The starting design was a helical minibinder of 94 residues that sat against a DUF4214 domain-containing protein from Gilsonvirus. Its third helix supplied most of the interface, with the second and fourth helices contributing at the edges.

Target sequence: MDASEKQIAFIRSLIGQKYSPESAAGHIANLDAHGISKRDASVMIETLKSLPPYMSPEEKARREAITEGFYRVGDDFIRVKVSRSSGNPYGMLLNKQTHKFEYAPGILRGVNPDNRLTLEDAAEYGINSGWCLICSKELTKEESIKRGIGPVCAKKL

Starting binder sequence: MKTKAEKRAEKQFLEHPKRVKRELKKLKKEFIKEGELNLQVLVQKGFNILKDVKKNGKPDADNVKRLVKKAKKIKKSGTVNKETMKKLMKVLGL

Here is the predicted structure of the unmutated complex.
Amino acid sequence: MDASEKQIAFIRSLIGQKYSPESAAGHIANLDAHGISKRDASVMIETLKSLPPYMSPEEKARREAITEGFYRVGDDFIRVKVSRSSGNPYGMLLNKQTHKFEYAPGILRGVNPDNRLTLEDAAEYGINSGWCLICSKELTKEESIKRGIGPVCAKKL
Amino acid sequence: MKTKAEKRAEKQFLEHPKRVKRELKKLKKEFIKEGELNLQVLVQKGFNILKDVKKNGKPDADNVKRLVKKAKKIKKSGTVNKETMKKLMKVLGL
């Protein structure tokens, strides 16, 4: 029994996410030429979901240049860390309502070495919110409240 | 009626599930680097049979039949690296 239109559309979408444009075109052409049963489509969807997203050579090089630290992307503040188990960088997005960094998949797409957080950006956040962007603690000392950041955290940038 | 290949594959998954699982994980990593979608689908069919064994105590006969059919089709096509295909066939008991 042939795959449904929904299965085919999902497979095509997943192929586009998991392969370079050139490889994706080849896989889609093969799918179109040979078709696929409903059962094999289910297995193909499982297979494709298990694959990492495609990363262009340019994006791969860009991510390899990213180091741990704090970054600003538009109005968002992002902390980059490196997983001890995988060695891969991952991003945490500042939740401006809790003042804490939370894991956010896909957030590294906007991060690059040129948008590393400045002292001025961190201080601005601290002045406006009353919370240290670096350590996620409420600013309590008068000097730190005025500056927007404590002296220890200022050195960690 | 089961073929000899189907009987061998069923025996392999039933008797050596940990070895099959370990070897399929190794081959999955290799296939991701090479971009061989059809071989990755075949590896996934192998993982699904391992799930049958864990859940039901035995391989599902229809899933083994489909795996053997897919493996033979890929091998006959001649479009896949022969050494890679040989490794995979050995892991599956074929």
């Amino acid at each position: 029994m042939d795959a449904s239109e929904k299965q085919i559309a999902f497979i095509r979408s997943l192929i586009g996410q998991k392969y370079s444009p050139e490889s994706a075109a080849g896989h889609i052409a093969n799918l179109d030429a040979h078709g696929i049963s409903k059962r094999d489509a289910s297995v193909m969807i499982e297979t494709l979901k298990s694959l990492p997203p495609y990363m262009s050579p340019e994006e791969k090089a860009r991510r390899e240049a990213i180091t741990e630290g704090f970054y600003r992307v538009g109005d968002d503040f992002i902390r980059v860390k490196v997983s001890r188990s995988s060695g891969n960088p991952y991003g945490m997005l500042l939740n401006k309502q809790t003042h804490k960094f939370e894991y956010a998949p896909g957030i590294l797409r906007g991060v690059n070495p040129d948008n590393r957080l400045t002292l001025e950006d961190a201080a601005e956040y601290g002045i406006n919110s009353g919370w240290c962007l670096i350590c996620s603690k409420e600013l309590t000392k008068e000097e730190s409240i005025k500056r927007g950041i404590g002296p220890v955290c200022a050195k960690k940038l | 009626m089961k073929t000899k290949a189907e009987k061998r594959a069923e025996k392999q998954f039933l008797e050596h599930p940990k070895r099959v699982k370990r070897e399929l994980k190794k081959l999955k990593k290799e296939f991701i680097k090479e971009g061989e979608l059809n071989l990755q689908v075949l590896v996934q069919k192998g993982f699904n049979i391992l799930k049958d064994v864990k859940k039901n105590g035995k391989p599902d006969a229809d899933n083994v039949k489909r795996l053997v059919k897919k493996a033979k089709k890929i091998k006959k096509s001649g479009t896949v690296n022969k050494e890679t295909m040989k490794k995979l066939m050995k892991v599956l008991g074929l």

All structures and effects on binding described here were computed from a model's assessment of the interface, and none was measured.

On binder helix 3, Leu37 nestled among the target's Tyr19, His27, Met44 and Leu48. Gln40 hydrogen-bonded to target Tyr19 and leaned on Leu51, Val41 rested on target Met44 and Thr47, and Gln44 lay across target Val43, Glu46 and Thr47. Farther along, Lys45 formed a salt bridge with target Asp40, and Asn48 a hydrogen bond with target Glu46. From helix 2, Lys28 hydrogen-bonded to target Ser50 and Ile32 met target Leu51 and Pro52. From helix 4, Arg66 lay against target Arg39. Each mutant was made from the best design up to that point, called the baseline, and compared with it.

For arginine in place of the binder's Val41, predicted binding was much lower. Valine had covered target Met44 and Thr47, whereas the mutant could not be placed reliably on the target. A charged group was probably a poor match for this largely nonpolar patch, and the starting design remained the baseline.

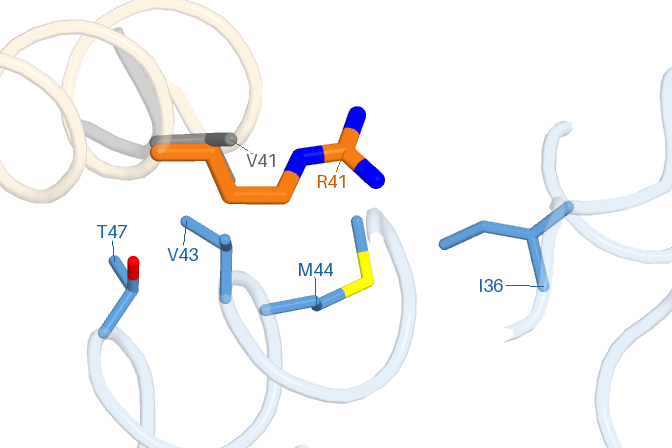
Arginine (orange) in place of Val41 (gray), overlaid on the earlier pose, with target Ile36, Val43, Met44 and Thr47 in blue. Throughout, dashed lines are the polar contacts of just the one model drawn; the text counts only contacts that most of the models share.

Once arginine stood in place of Glu23 on binder helix 2, the binder was expected to grip the target more tightly. Neither side chain made a lasting contact with the target, so the contacts did not explain the gain from this charge reversal. Arg23 was carried forward.

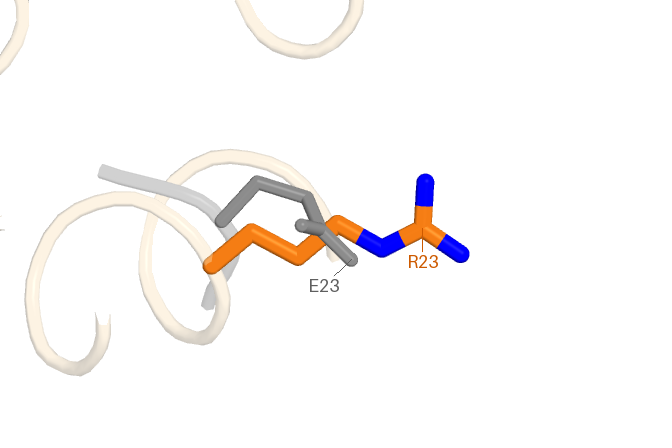
Arginine in place of Glu23, with no target residue near enough to be drawn.

In silico, glutamate in place of the binder's Gln40 lowered affinity. In the baseline, glutamine leaned on target Leu51, while glutamate only grazed Tyr19, Thr47 and Leu51. Elsewhere the binder gained a hydrogen bond from its Gly35 backbone to target His27, contact between Leu37 and target Ile15, and a salt bridge from Lys70 to target Asp40. However, Lys28 lost its hydrogen bond to target Ser50, and both Gln44 and Asn48 let go of target Glu46. The losses apparently outweighed the gains, and Gln40 stayed.

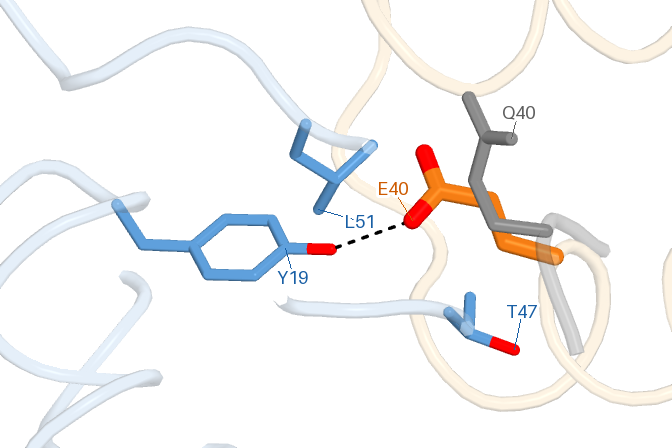
Glutamate in place of Gln40, with target Tyr19, Thr47 and Leu51.

Introducing methionine in place of Lys45 on binder helix 3 raised predicted binding. The salt bridge to target Asp40 disappeared, and methionine merely brushed target Val43. Exposed salt bridges often yield little because both charges must shed water to pair, so a neutral side chain may have suited this border of the nonpolar patch better. Met45 joined Arg23 in the baseline.

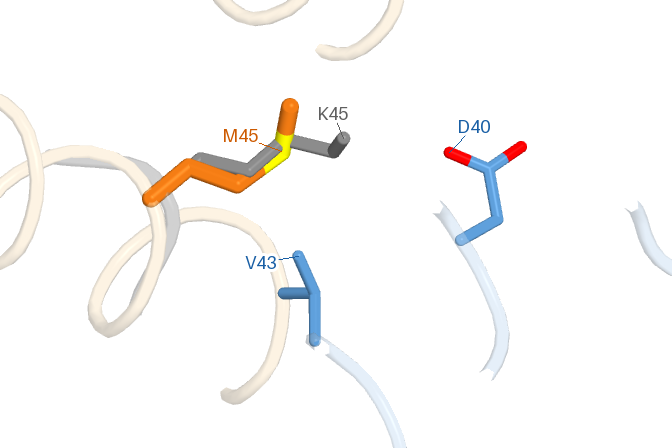
Methionine in place of Lys45, with target Asp40 and Val43.

Relative to that baseline, glutamate in place of the binder's Leu37 was predicted to disfavor complex formation strongly. Leucine had fitted among target Tyr19, His27, Met44 and Leu48, and with glutamate no dependable bound arrangement emerged. Burying a carboxylate among mostly hydrophobic groups was probably too costly. The substitution was dropped.

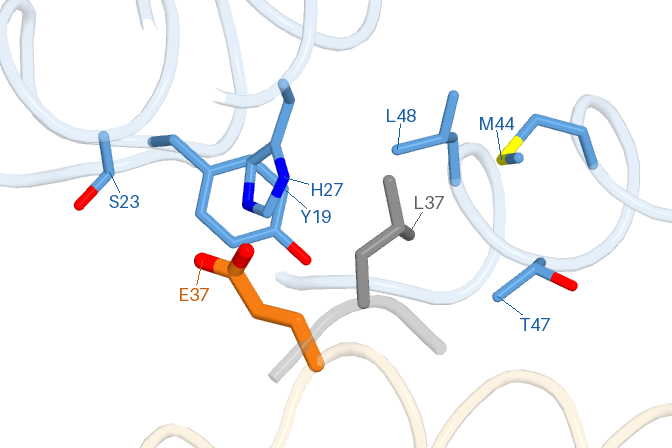
Glutamate in place of Leu37, overlaid on the earlier pose, with target Tyr19, His27, Met44 and Leu48.

With tyrosine in place of Leu37, the binder's computed affinity came out far behind the baseline. Leucine's contacts in the same target pocket again gave way to an uncertain placement. Since tyrosine carries no charge, the result suggested that the pocket also selected for size and shape, or could not accommodate a hydroxyl. Leu37 was retained.

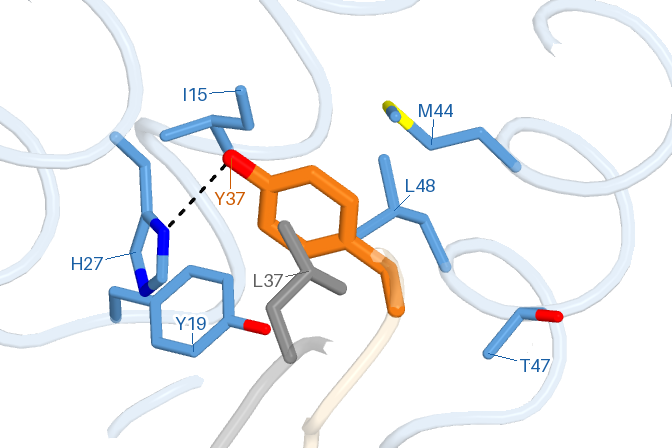
Tyrosine in place of Leu37, with target Ile15, Tyr19, His27, Met44, Thr47 and Leu48.

For lysine in place of Arg66 on binder helix 4, modelled binding was lower. Arginine had rested against target Arg39 despite their shared positive charge, as flat guanidinium groups often can. Lysine kept the like charge nearby but lost the packing, which plausibly left repulsion with nothing to offset it. Arg66 stayed.

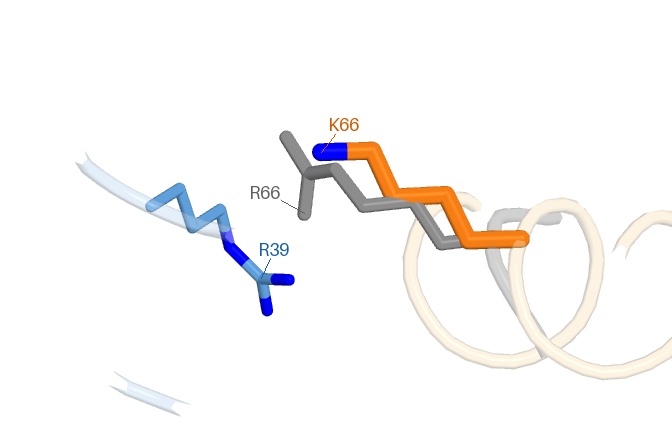
Lysine in place of Arg66, with target Arg39.

Once tryptophan took the place of Ile32 on helix 2, the binder was predicted to hold the target far more loosely. Both side chains lay against Pro52 in a target loop, so the contacts offered no clear explanation. The large indole ring may have been awkward to fit at this edge, and it was not kept.

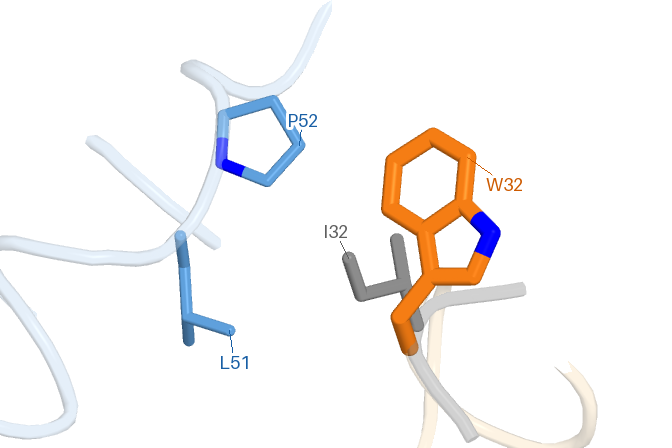
Tryptophan in place of Ile32, with target Leu51 and Pro52.

In silico, valine in place of the binder's Ile32 left affinity about the same. Shorter by one carbon, valine no longer kept in touch with target Pro52. That contact therefore seemed to contribute little, and the position appeared to tolerate trimming better than added bulk. The baseline kept Ile32.

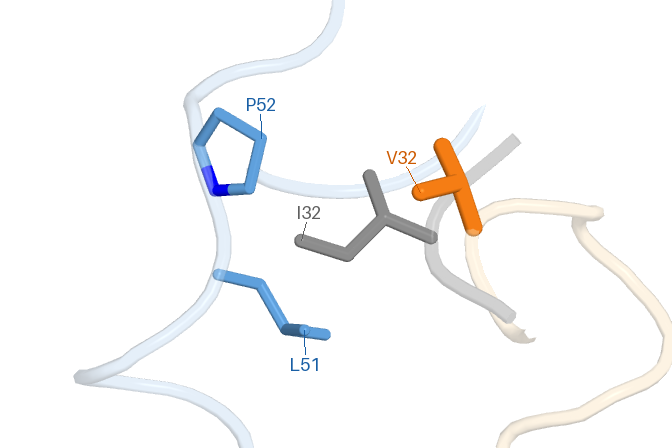
Valine in place of Ile32, with target Leu51 and Pro52.

Introducing serine in place of the binder's Val41 sharply lowered predicted binding. Where valine had sat on target Met44 and Thr47, the mutant found no convincing way to sit at all. Small, polar serine thus fared like long, charged arginine, pointing to lost hydrophobic character as the common cause. The baseline was unchanged.

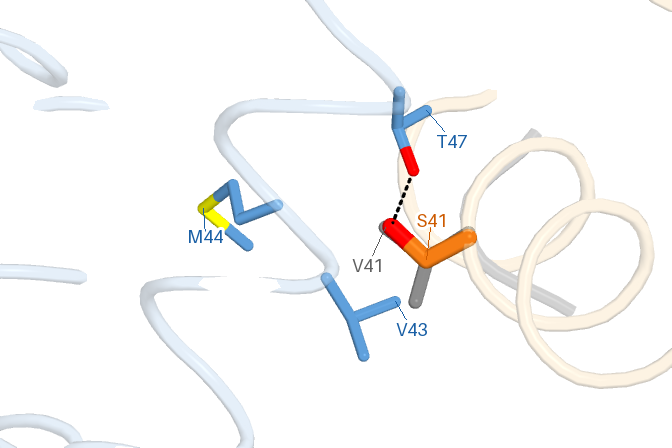
Serine in place of Val41, with target Val43, Met44 and Thr47.

Relative to the baseline, tryptophan in place of the binder's Gln40 seemed in the model to disfavor the complex greatly. Glutamine had lain alongside target Leu51, but the mutant's position was too uncertain for contacts to be assigned. A neighboring leucine did not guarantee room for a large ring, and crowding was one possible cause. Gln40 remained.

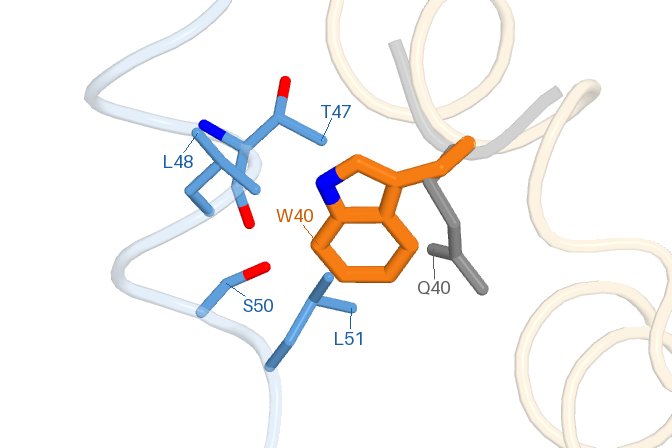
Tryptophan in place of Gln40, overlaid on the earlier pose, with target Thr47, Leu48, Ser50 and Leu51.

With phenylalanine in place of Val41, the binder's predicted affinity came out ahead of the baseline. Valine had contacted target Met44 and Thr47, whereas the ring kept Met44, left Thr47 and reached Asp40 and Val43. Unlike arginine and serine, phenylalanine preserved the position's nonpolar character, and it probably covered more of the target helix than valine could. Phe41 was carried forward with Arg23 and Met45.

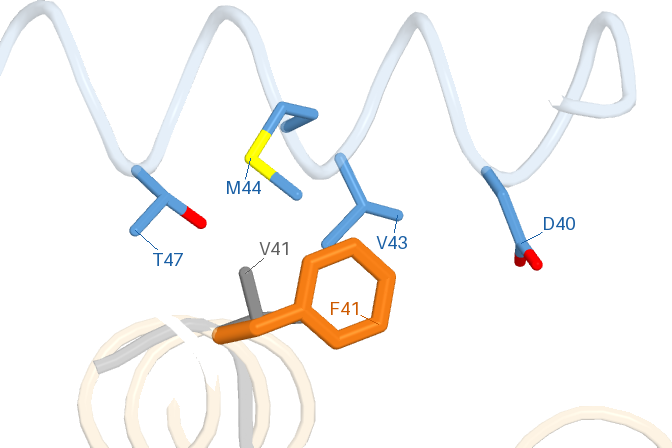
Phenylalanine in place of Val41, with target Asp40, Val43, Met44 and Thr47.

For glutamine in place of the binder's Arg66, computed binding was about steady. In this baseline, arginine both lay against target Arg39 and formed a salt bridge with target Asp40. Glutamine kept the packing while shedding the attraction and the repulsion, which may have roughly cancelled. Together with the lysine mutant, this suggested that contact with Arg39 mattered more than positive charge. Arg66 was left in place.

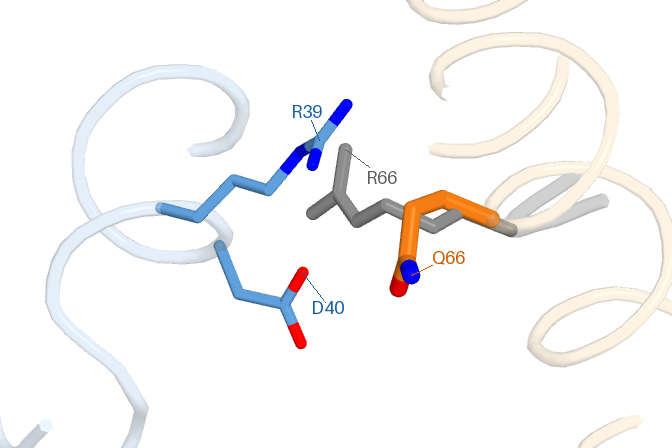
Glutamine in place of Arg66, with target Arg39 and Asp40.

Once methionine stood in place of Phe41, the binder was expected to grip more loosely. Methionine reached target Asp40, Val43 and Met44, as the ring had, and added Thr47. Binder Met45 also settled onto target Val43, but Leu37 parted from target Tyr19 and Gln44 from target Thr47. A flexible chain may have supported the surrounding interface less well than a rigid ring, despite touching more neighbors. Phe41 stayed.

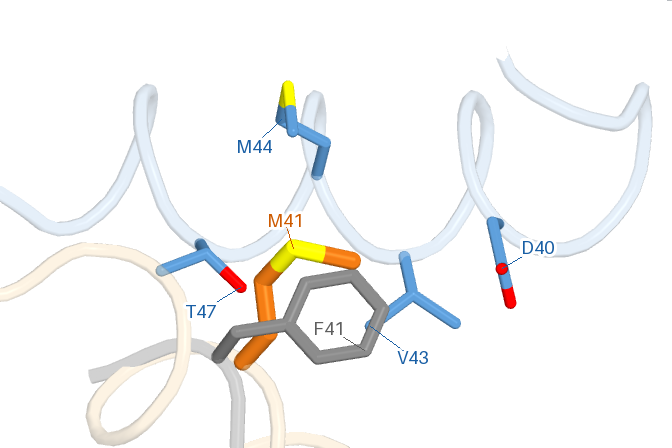
Methionine in place of Phe41, with target Asp40, Val43, Met44 and Thr47.

In silico, lysine in place of the binder's Gln40 lowered affinity steeply. Lysine still leaned on target Leu51, while binder Ile32 lost contact with target Pro52. That loss hardly explained the drop, since valine at position 32 had given up the same contact with little effect. With glutamate also unfavorable, the site seemed ill suited to either charge, and glutamine was retained.

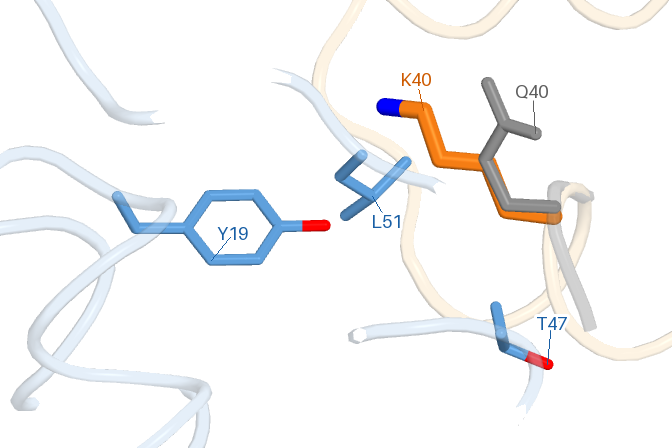
Lysine in place of Gln40, with target Tyr19, Thr47 and Leu51.

The best design overall carried arginine in place of Glu23, phenylalanine in place of Val41 and methionine in place of Lys45. It was predicted to bind far better than the starting design, and its interface was modelled with confidence.

Final binder sequence: MKTKAEKRAEKQFLEHPKRVKRRLKKLKKEFIKEGELNLQFLVQMGFNILKDVKKNGKPDADNVKRLVKKAKKIKKSGTVNKETMKKLMKVLGL

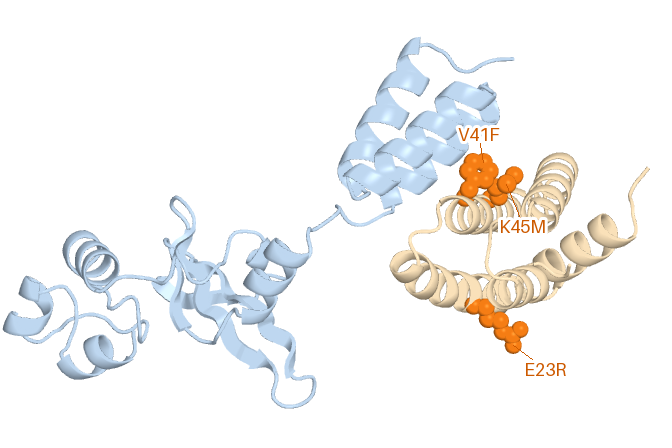
The whole final complex, with the target pale blue, the binder pale orange and the side chains that differ from the start as orange spheres.

For this target, the predictions favored a binder anchored by hydrophobic side chains on helix 3, around target Met44. Position 37 preferred leucine to glutamate or tyrosine. Position 41 did best with phenylalanine, less well with valine or methionine, and very poorly with serine or arginine. Position 40 favored neutral glutamine over either charge or a bulky ring, and position 45 favored methionine over a salt-bridging lysine.

Around that core, the best model kept Gln44 against the target helix and the hydrogen bonds from Lys28 to target Ser50 and from Asn48 to target Glu46. On binder helix 4, Asp62 formed a salt bridge and Asn63 a hydrogen bond with target Arg39, while Lys70 paired with target Asp40, although none of these binder positions was varied. The predictions also favored arginine or glutamine over lysine at position 66, isoleucine or valine over tryptophan at 32, and arginine over glutamate at 23, away from the contact surface. Above all, they argued against charge at positions 37, 40 and 41, a small polar residue at 41, and large rings at 32, 37 and 40.